Shaping an antibody against a Brachyspira lipoprotein

A lysine, flanked by another lysine and an aspartate, sits on a helix near the start of the target. That target is a periplasmic or secreted lipoprotein from Brachyspira, possibly just one domain of it, and the binder is an antibody Fv. All structures here are computed, and every effect on binding is judged from those models rather than measured.

Target sequence: MKATYIITLLKKDGWFQVAQKGSHKQFKHNTKKGRVTVPYHSNIDLSIAVIKSIEKQAKIKILNK

Starting design: VH: QVQLVQSGAEVKKPGASVKVSCKASGYTFTNSVTNWMRQAPGQGLEWMGWINHSSGRPTYADKFQGRVTFTLDTSISTAYMELSRLRSDDTAVYYCAREPIRYIDSFEVKWGQGTLVTVSS VL: DVVMTQSPLSLPVTLGQPASISCRSSQSLLLNKDNSVLHWYLQKPGQSPQLLIYLASKRAWGVPDRFSGSGSGTDFTLKISRVEAEDVGVYYCMQDLSDHTTFGQGTKLEIK

The predicted pose of the binder on its target:
């Protein structure tokens, strides 16, 4: 699953990028607390474990299981 | 069921601006995205950009950057698209389309009825 | 931006016969092994576009099963097993993998 598509889903949920440190982009939300960190480097697929971590941080459903 | 109702047709002169509204009826306006498209007479669909209702942050297609502005009025469940410095080739039907929260293996969208904007001298 | 190319652009069809529309993207639309972020719309005369197929092969709610989508990556096909009069209109493919959505040029389906 492409990191670029995960970032698009986050943006559609209202998350916006506030920083990038190396290969990691950091996102905030106006009404949801905390940060979401997405590994982002050259056309990489994210592992299921990373996607589940993003789901938990962002409080959204990405995996339909 | 949610319906999207757009404002009525407009006739404008070159150099003017137009503001098209897109009102959601039936329920919650938040936690969604509004896309804006246009279609010139006899032509295909062209994506103009989108706005997230929760963040208020737009993304504009490069072609429209600097001429288009997306805004929201959440109190009346309405999204707006304003296009400035109109030219005759901006004559088109303008559509809004609303995307609710989606899963990776699903996709939902509702389209407004379209708004004809005619730019003529 | 991702360029979407449809073929044919004009498709006259006899009622009851099959129809096939091709869509090719300039970049892979693979999200993962199972999903490509490619959607098909039909715009009937005088109407707003309506979703037919999403994620290359999934039928939208209420779409008849004579419509089917296939393909992955860069090459996609929409098929109508038996064309009916209500199928007249313009068909568009659309990619939604990136922040910037792009449409194909459209395929006008007409009854001969």
């Amino acid at each position: 699953m492409k990191a670029t598509y995960i970032i698009t889903l986050l943006k559609k949920d209202g998350w916006f990028q506030v920083a990038q440190k190396g290969s990691h982009k950091q996102f905030k939300h106006n009404t949801k607390k905390g940060r979401v960190t997405v590994p982002y480097h050259s056309n990489i697929d994210l592992s299921i474990a990373v996607i589940k971590s993003i789901e938990k941080q962002a409080k959204i459903k990405i995996l339909n299981k | 069921q949610v319906q999207l109702v757009q404002s009525g047709a407009e006739v404008k002169k070159p150099g003017a601006s137009v503001k098209v509204s897109c009102k959601a009826s039936g329920y919650t306006f938040t936690n969604s995205v509004t896309n804006w498209m246009r279609q010139a007479p006899g032509q295909g669909l062209e994506w103009m950009g989108w706005i997230n209702h929760s963040s208020g942050r737009p993304t504009y297609a490069d072609k429209f950057q600097g001429r288009v502005t997306f805004t929201l009025d959440t109190s009346i469940s309405t999204a707006y698209m304003e296009l400035s410095r109109l030219r005759s080739d901006d004559t088109a039907v303008y559509y809004c389309a609303r995307e609710p929260i989606r899963y990776i293996d699903s996709f939902e969208v509702k389209w407004g009825q379209g708004t004809l904007v005619t730019v003529s001298s | 931006d991702v360029v979407m190319t449809q073929s044919p652009l004009s498709l006259p069809v006899t009622l009851g016969q099959p129809a096939s529309i091709s869509c090719r993207s300039s970049q892979s639309l693979l999200l993962n092994k199972d999903n490509s972020v490619l959607h098909w719309y039909l715009q009937k005369p005088g109407q707003s576009p309506q979703l037919l197929i999403y994620l290359a092969s999934k039928r939208a709610w209420g779409v008849p099963d004579r419509f089917s989508g296939s393909g992955s990556g860069t090459d996609f096909t929409l098929k109508i097993s038996r064309v009916e009069a209500e199928d007249v209109g313009v068909y568009y493919c659309m990619q939604d993998l990136s922040d910037h959505t792009t449409f194909g040029q459209g395929t006008k389906l007409e009854i001969k």

Binder residues are marked VH or VL and numbered sequentially along each chain.

Suppose VH N52H is introduced into CDR-H2 of the starting design, which has no reliable placement on the target and so no known contacts. What happens to binding? It probably weakens. The histidine variant cannot be placed either, so contacts offer no explanation, and the start remains the running best.

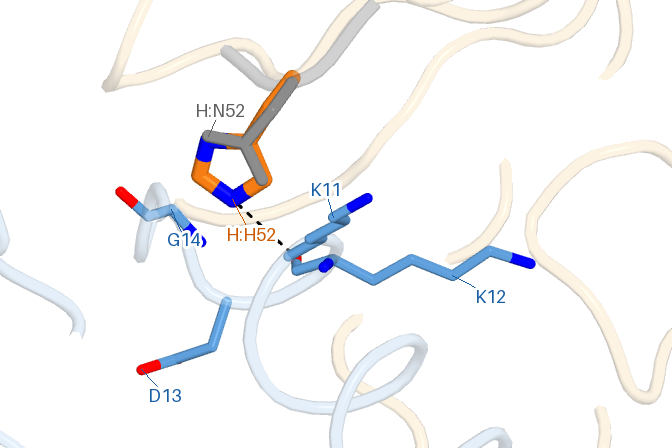
VH N52H is shown with the old side chain in gray, the new one in orange, and target K11, K12, D13 and G14 in blue. These views use one predicted model apiece and draw its polar contacts as dashes; some don't hold up in repeat predictions, and the text doesn't count them.

After VL D99E lengthens an acidic side chain in CDR-L3, its partners also unknown, how well does the binder bind? Probably about as well as before. The placement stays uncertain, and the change is dropped.

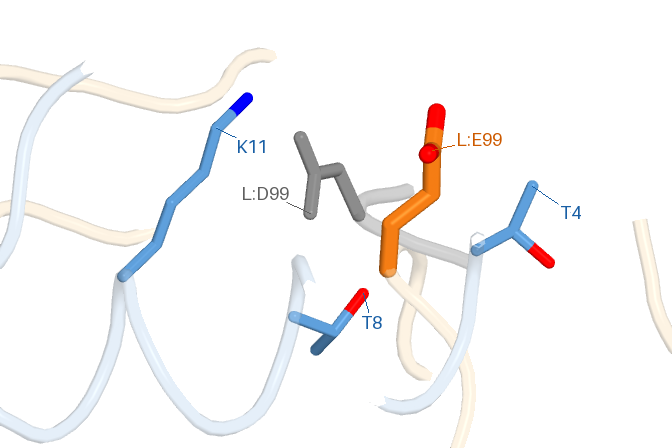
VL D99E is shown with target T4, T8 and K11.

Is VH Y103G, which strips CDR-H3 of an aromatic ring with no established contacts, an upgrade? No, it is a predicted downgrade. Glycine may loosen the loop, but without a dependable complex that is only a guess. The tyrosine stays.

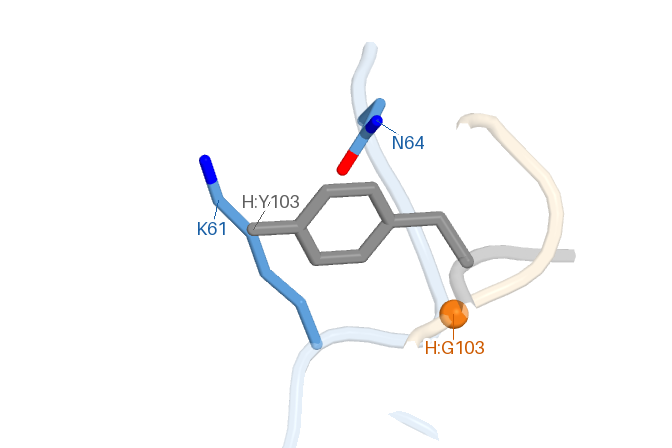
VH Y103G is shown with target K61 and N64.

Would you expect VL L97F, at a CDR-L3 leucine whose contacts are unresolved, to help engage the target? Yes, it should help, and it becomes the running best. The model now settles into a definite arrangement, with the phenylalanine against target K2, T4 and Y5 and its backbone hydrogen-bonded to target T8. A broad ring plausibly covers this end of the helix better than leucine.

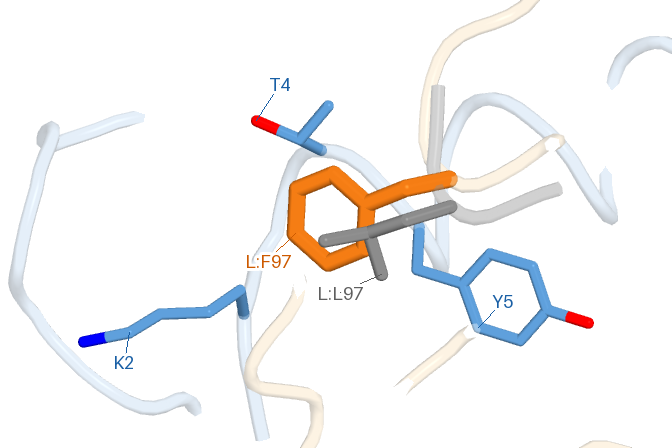
VL L97F is shown with target K2, T4 and Y5.

Suppose VH Y103R replaces the tyrosine, which now rests against target K61 and N64. What happens to binding? It likely improves, and the change is carried forward. The contacts do not explain why: the arginine brings its positive charge close to that of target K61, and VH I104 loses a backbone hydrogen bond with target I62.

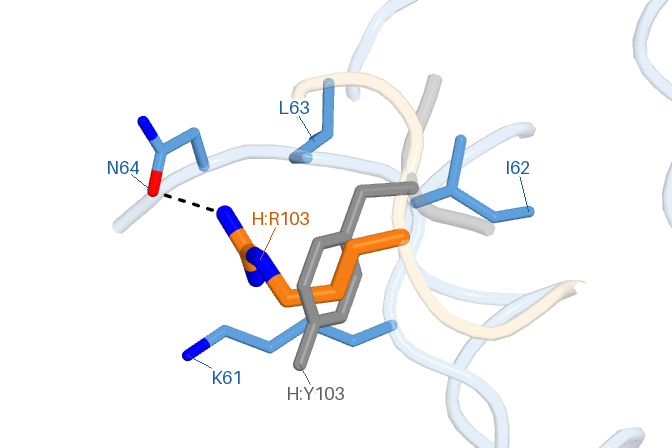
VH Y103R is shown with target K61, I62, L63 and N64.

VH V33, in CDR-H1, lies against target K12. After VH V33D, how well does the binder bind? Probably far less well, and the complex loses its reliable placement. An acid beside a lysine looks attractive, but the valine may cover the lysine's hydrocarbon stem, where burying a charge would be costly. The valine stays.

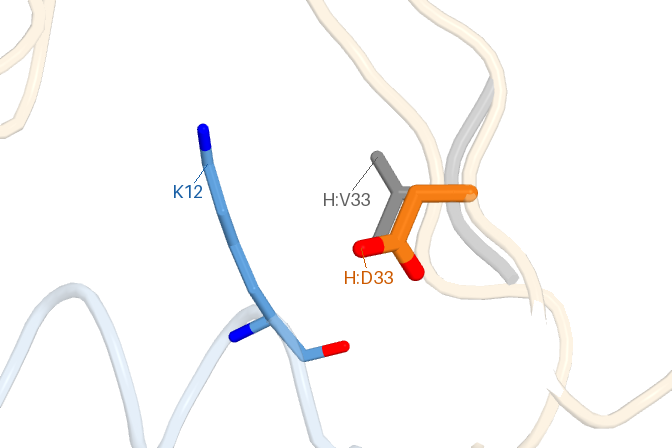
VH V33D is shown with target K12, the variant overlaid on the earlier design's pose.

Is VH E99R, at a CDR-H3 glutamate that forms a salt bridge with target K12, an upgrade? No, it is a large predicted downgrade and is discarded. No trustworthy arrangement remains, presumably because an attraction to the lysine becomes a repulsion, with extra bulk besides.

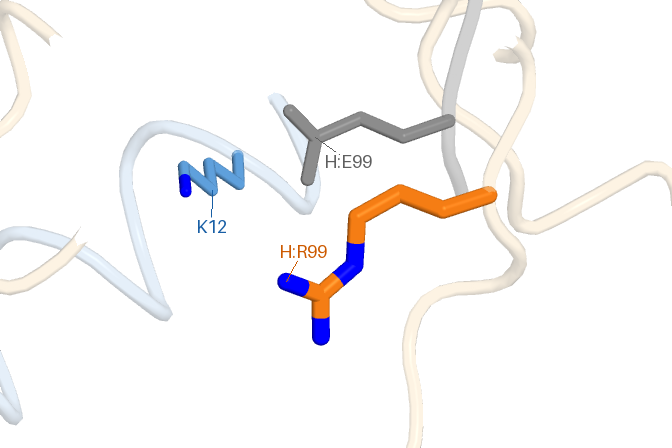
VH E99R is shown with target K12.

VL F97 touches target K2, T4 and Y5 and bonds to T8 through its backbone. Would you expect VL F97P to help? No, it should hinder engagement, so phenylalanine is retained. Proline keeps only the contact with target Y5, and VL D99 stops leaning on target K11. The small ring probably covers too little surface and may constrain the loop.

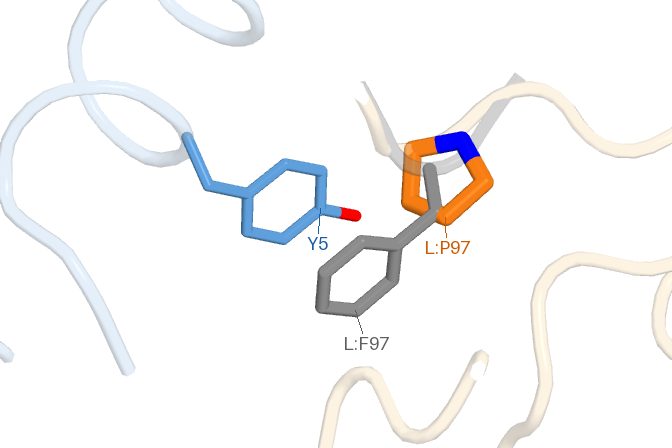
VL F97P is shown with target Y5, the old binder overlaid on the new pose.

Suppose VH N52S shortens the asparagine that now hydrogen-bonds to the backbone of target K12. What happens to binding? It likely improves greatly, giving a new running best. Serine bonds to the backbones of both target K12 and G14. VH S54 gains hydrogen bonds to target H29 and the D13 backbone, and VH R103 settles against target I62. A smaller side chain may let CDR-H2 approach the helix end more closely, which would also fit the earlier setback with bulkier histidine.

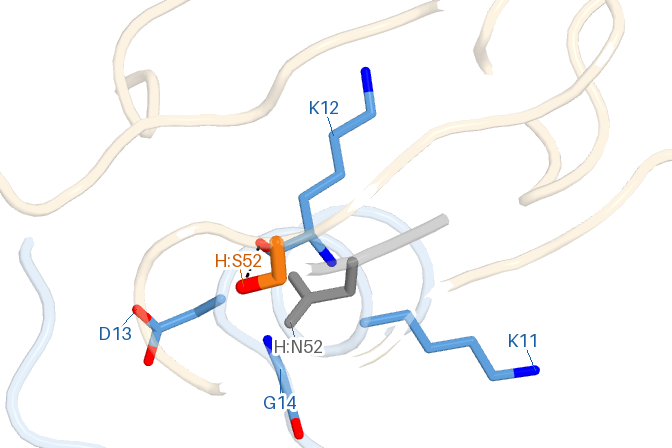
VH N52S is shown with target K11, K12, D13 and G14.

After VH E99Q swaps the salt-bridge partner of target K12 for a neutral amide, how well does the binder bind? Probably far less well, so glutamate stays. Glutamine still hydrogen-bonds to the lysine, but VH R102 loses its bond to target Y5 and its proximity to K12, and VH R103 leaves target I62. Since glutamine is so similar in shape and arginine also fares badly, the negative charge appears to be what counts.

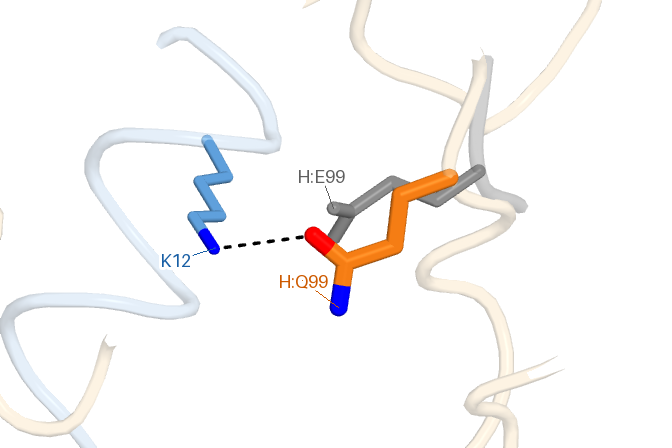
VH E99Q is shown with target K12.

Is VL S98T, at a CDR-L3 serine that only grazes target T4 and T8, an upgrade? Yes, it is a predicted upgrade, and it joins the running best. Threonine brushes the same residues just as lightly, so contacts do not account for the gain. Its branched side chain might steady the loop.

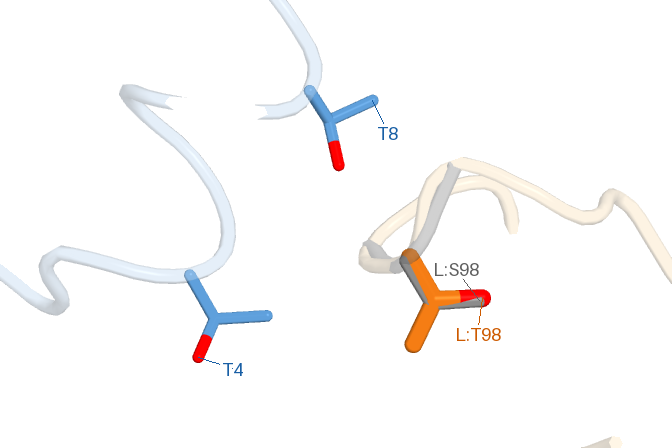
VL S98T is shown with target T4 and T8.

VH R102, in CDR-H3, hydrogen-bonds to target Y5, lies against L9 and sits near the positive charge of K12. Would you expect VH R102E to help? No, it should hinder engagement, and it is not kept. The glutamate turns to target K61, touching it and bonding to its backbone. VH R103 abandons target K61 and I62 to bond with Y5 near K12, while VH I104 loses target M1. The loop seems to rearrange, sacrificing packing while still leaving an arginine beside the lysine.

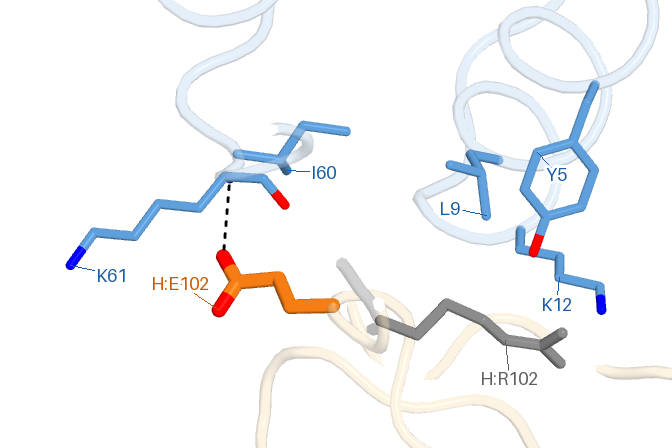
VH R102E is shown with target Y5, L9, K12, I60 and K61.

Suppose VH D105G removes the CDR-H3 side chain that hydrogen-bonds to target N64. What happens to binding? Probably very little, and the running best stands. Glycine only skims target N64, and VH R102 comes away from target L9. The hydrogen bond may be worth little because water can replace it.

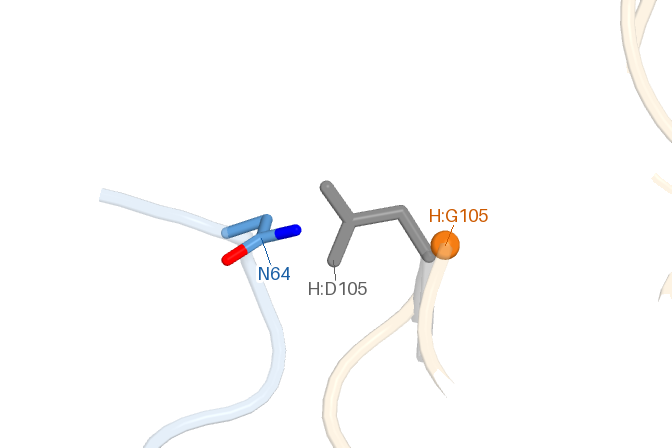
VH D105G is shown with target N64.

After VH S106D, at a CDR-H3 serine with no lasting target contact, how well does the binder bind? Probably about as well as before, so serine stays. The aspartate finds no steady partner either, which likely explains the indifference. VH R102 again loses target L9 at no evident cost.

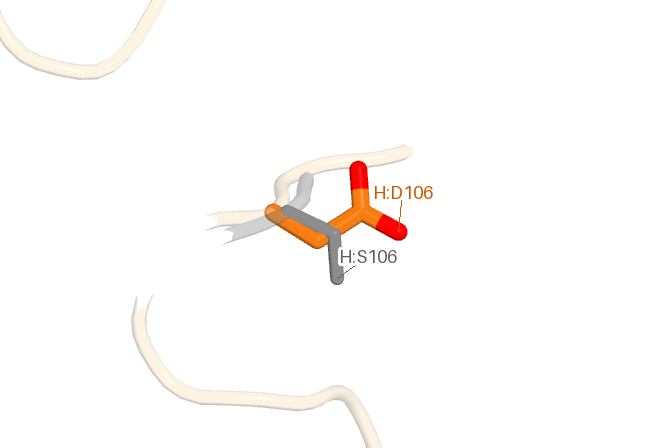
VH S106D is shown with no target residue near enough to draw.

Is VH W50K, at a CDR-H2 tryptophan lying against target K11 and K12, an upgrade? No, it is a severe predicted downgrade and is rejected. The binder can no longer be placed with confidence. The change likely removes a flat platform for the two lysine stems while adding a charge that repels them.

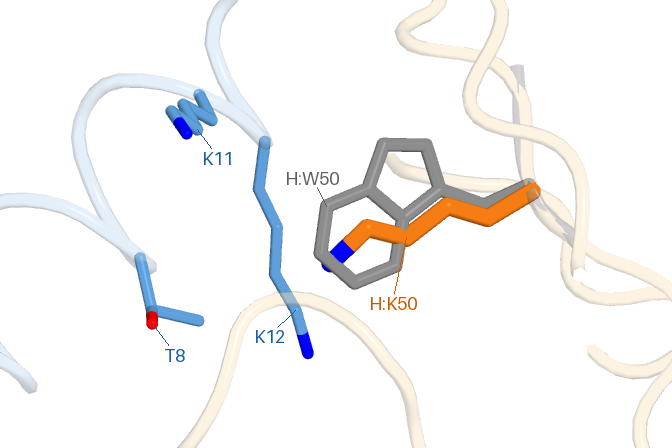
VH W50K is shown with target T8, K11 and K12, the variant overlaid on the earlier design's pose.

Would you expect VL V37A, at a CDR-L1 valine nestled against target Y5, to help? No, it should hinder engagement, so valine stays. Alanine scarcely reaches the tyrosine, VL L31 loses target M1, and VH R102 loses target L9. That last loss also occurs in neutral trials, so thinner packing around target Y5 and M1 is the likelier cause.

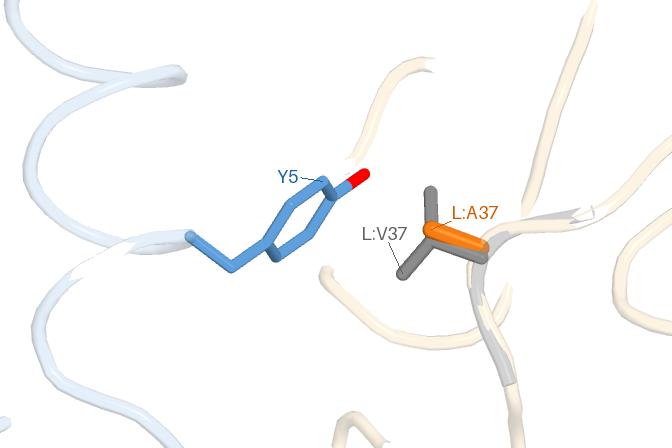
VL V37A is shown with target Y5.

Which design comes out best? It carries VH N52S + VH Y103R + VL L97F + VL S98T, has a confidently modelled interface, and is predicted to bind far better than the start.

Final design: VH: QVQLVQSGAEVKKPGASVKVSCKASGYTFTNSVTNWMRQAPGQGLEWMGWISHSSGRPTYADKFQGRVTFTLDTSISTAYMELSRLRSDDTAVYYCAREPIRRIDSFEVKWGQGTLVTVSS VL: DVVMTQSPLSLPVTLGQPASISCRSSQSLLLNKDNSVLHWYLQKPGQSPQLLIYLASKRAWGVPDRFSGSGSGTDFTLKISRVEAEDVGVYYCMQDFTDHTTFGQGTKLEIK

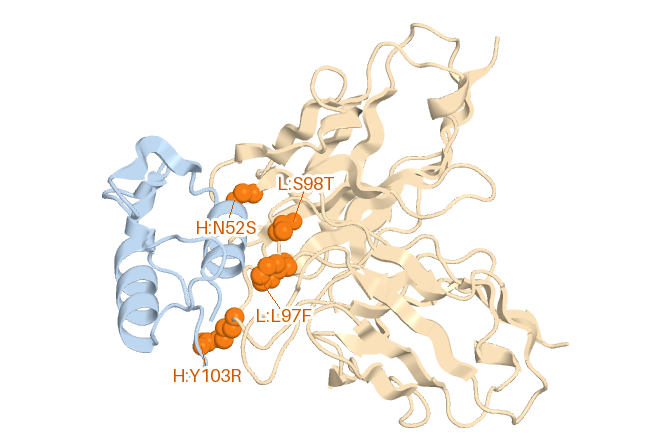
The final complex is shown with the target in pale blue, the binder in pale orange, and side chains that differ from the start as orange spheres.

So what does this target want from a binder? The predictions favor surrounding target K12 with acids at VH E99 and VL D96 for its charge, and nonpolar side chains at VH V33, W50 and I101 for packing. VL D99 adds a salt bridge to target K11. Around target Y5, they favor an aromatic ring at VL F97 and hydrophobic bulk at VL V37, with VL L31 alongside. At the helix end, they favor a small hydrogen-bonding residue at VH S52, supported by VH S54.

The models also prefer arginine at VH 102 and, for less clear reasons, arginine at VH 103 and threonine at VL 98, while VH 105 and 106 tolerate the changes tried. They disfavor neutralizing or reversing VH E99, putting charges in place of VH V33 or W50, enlarging VH 52, and shrinking the side chains that cover target Y5.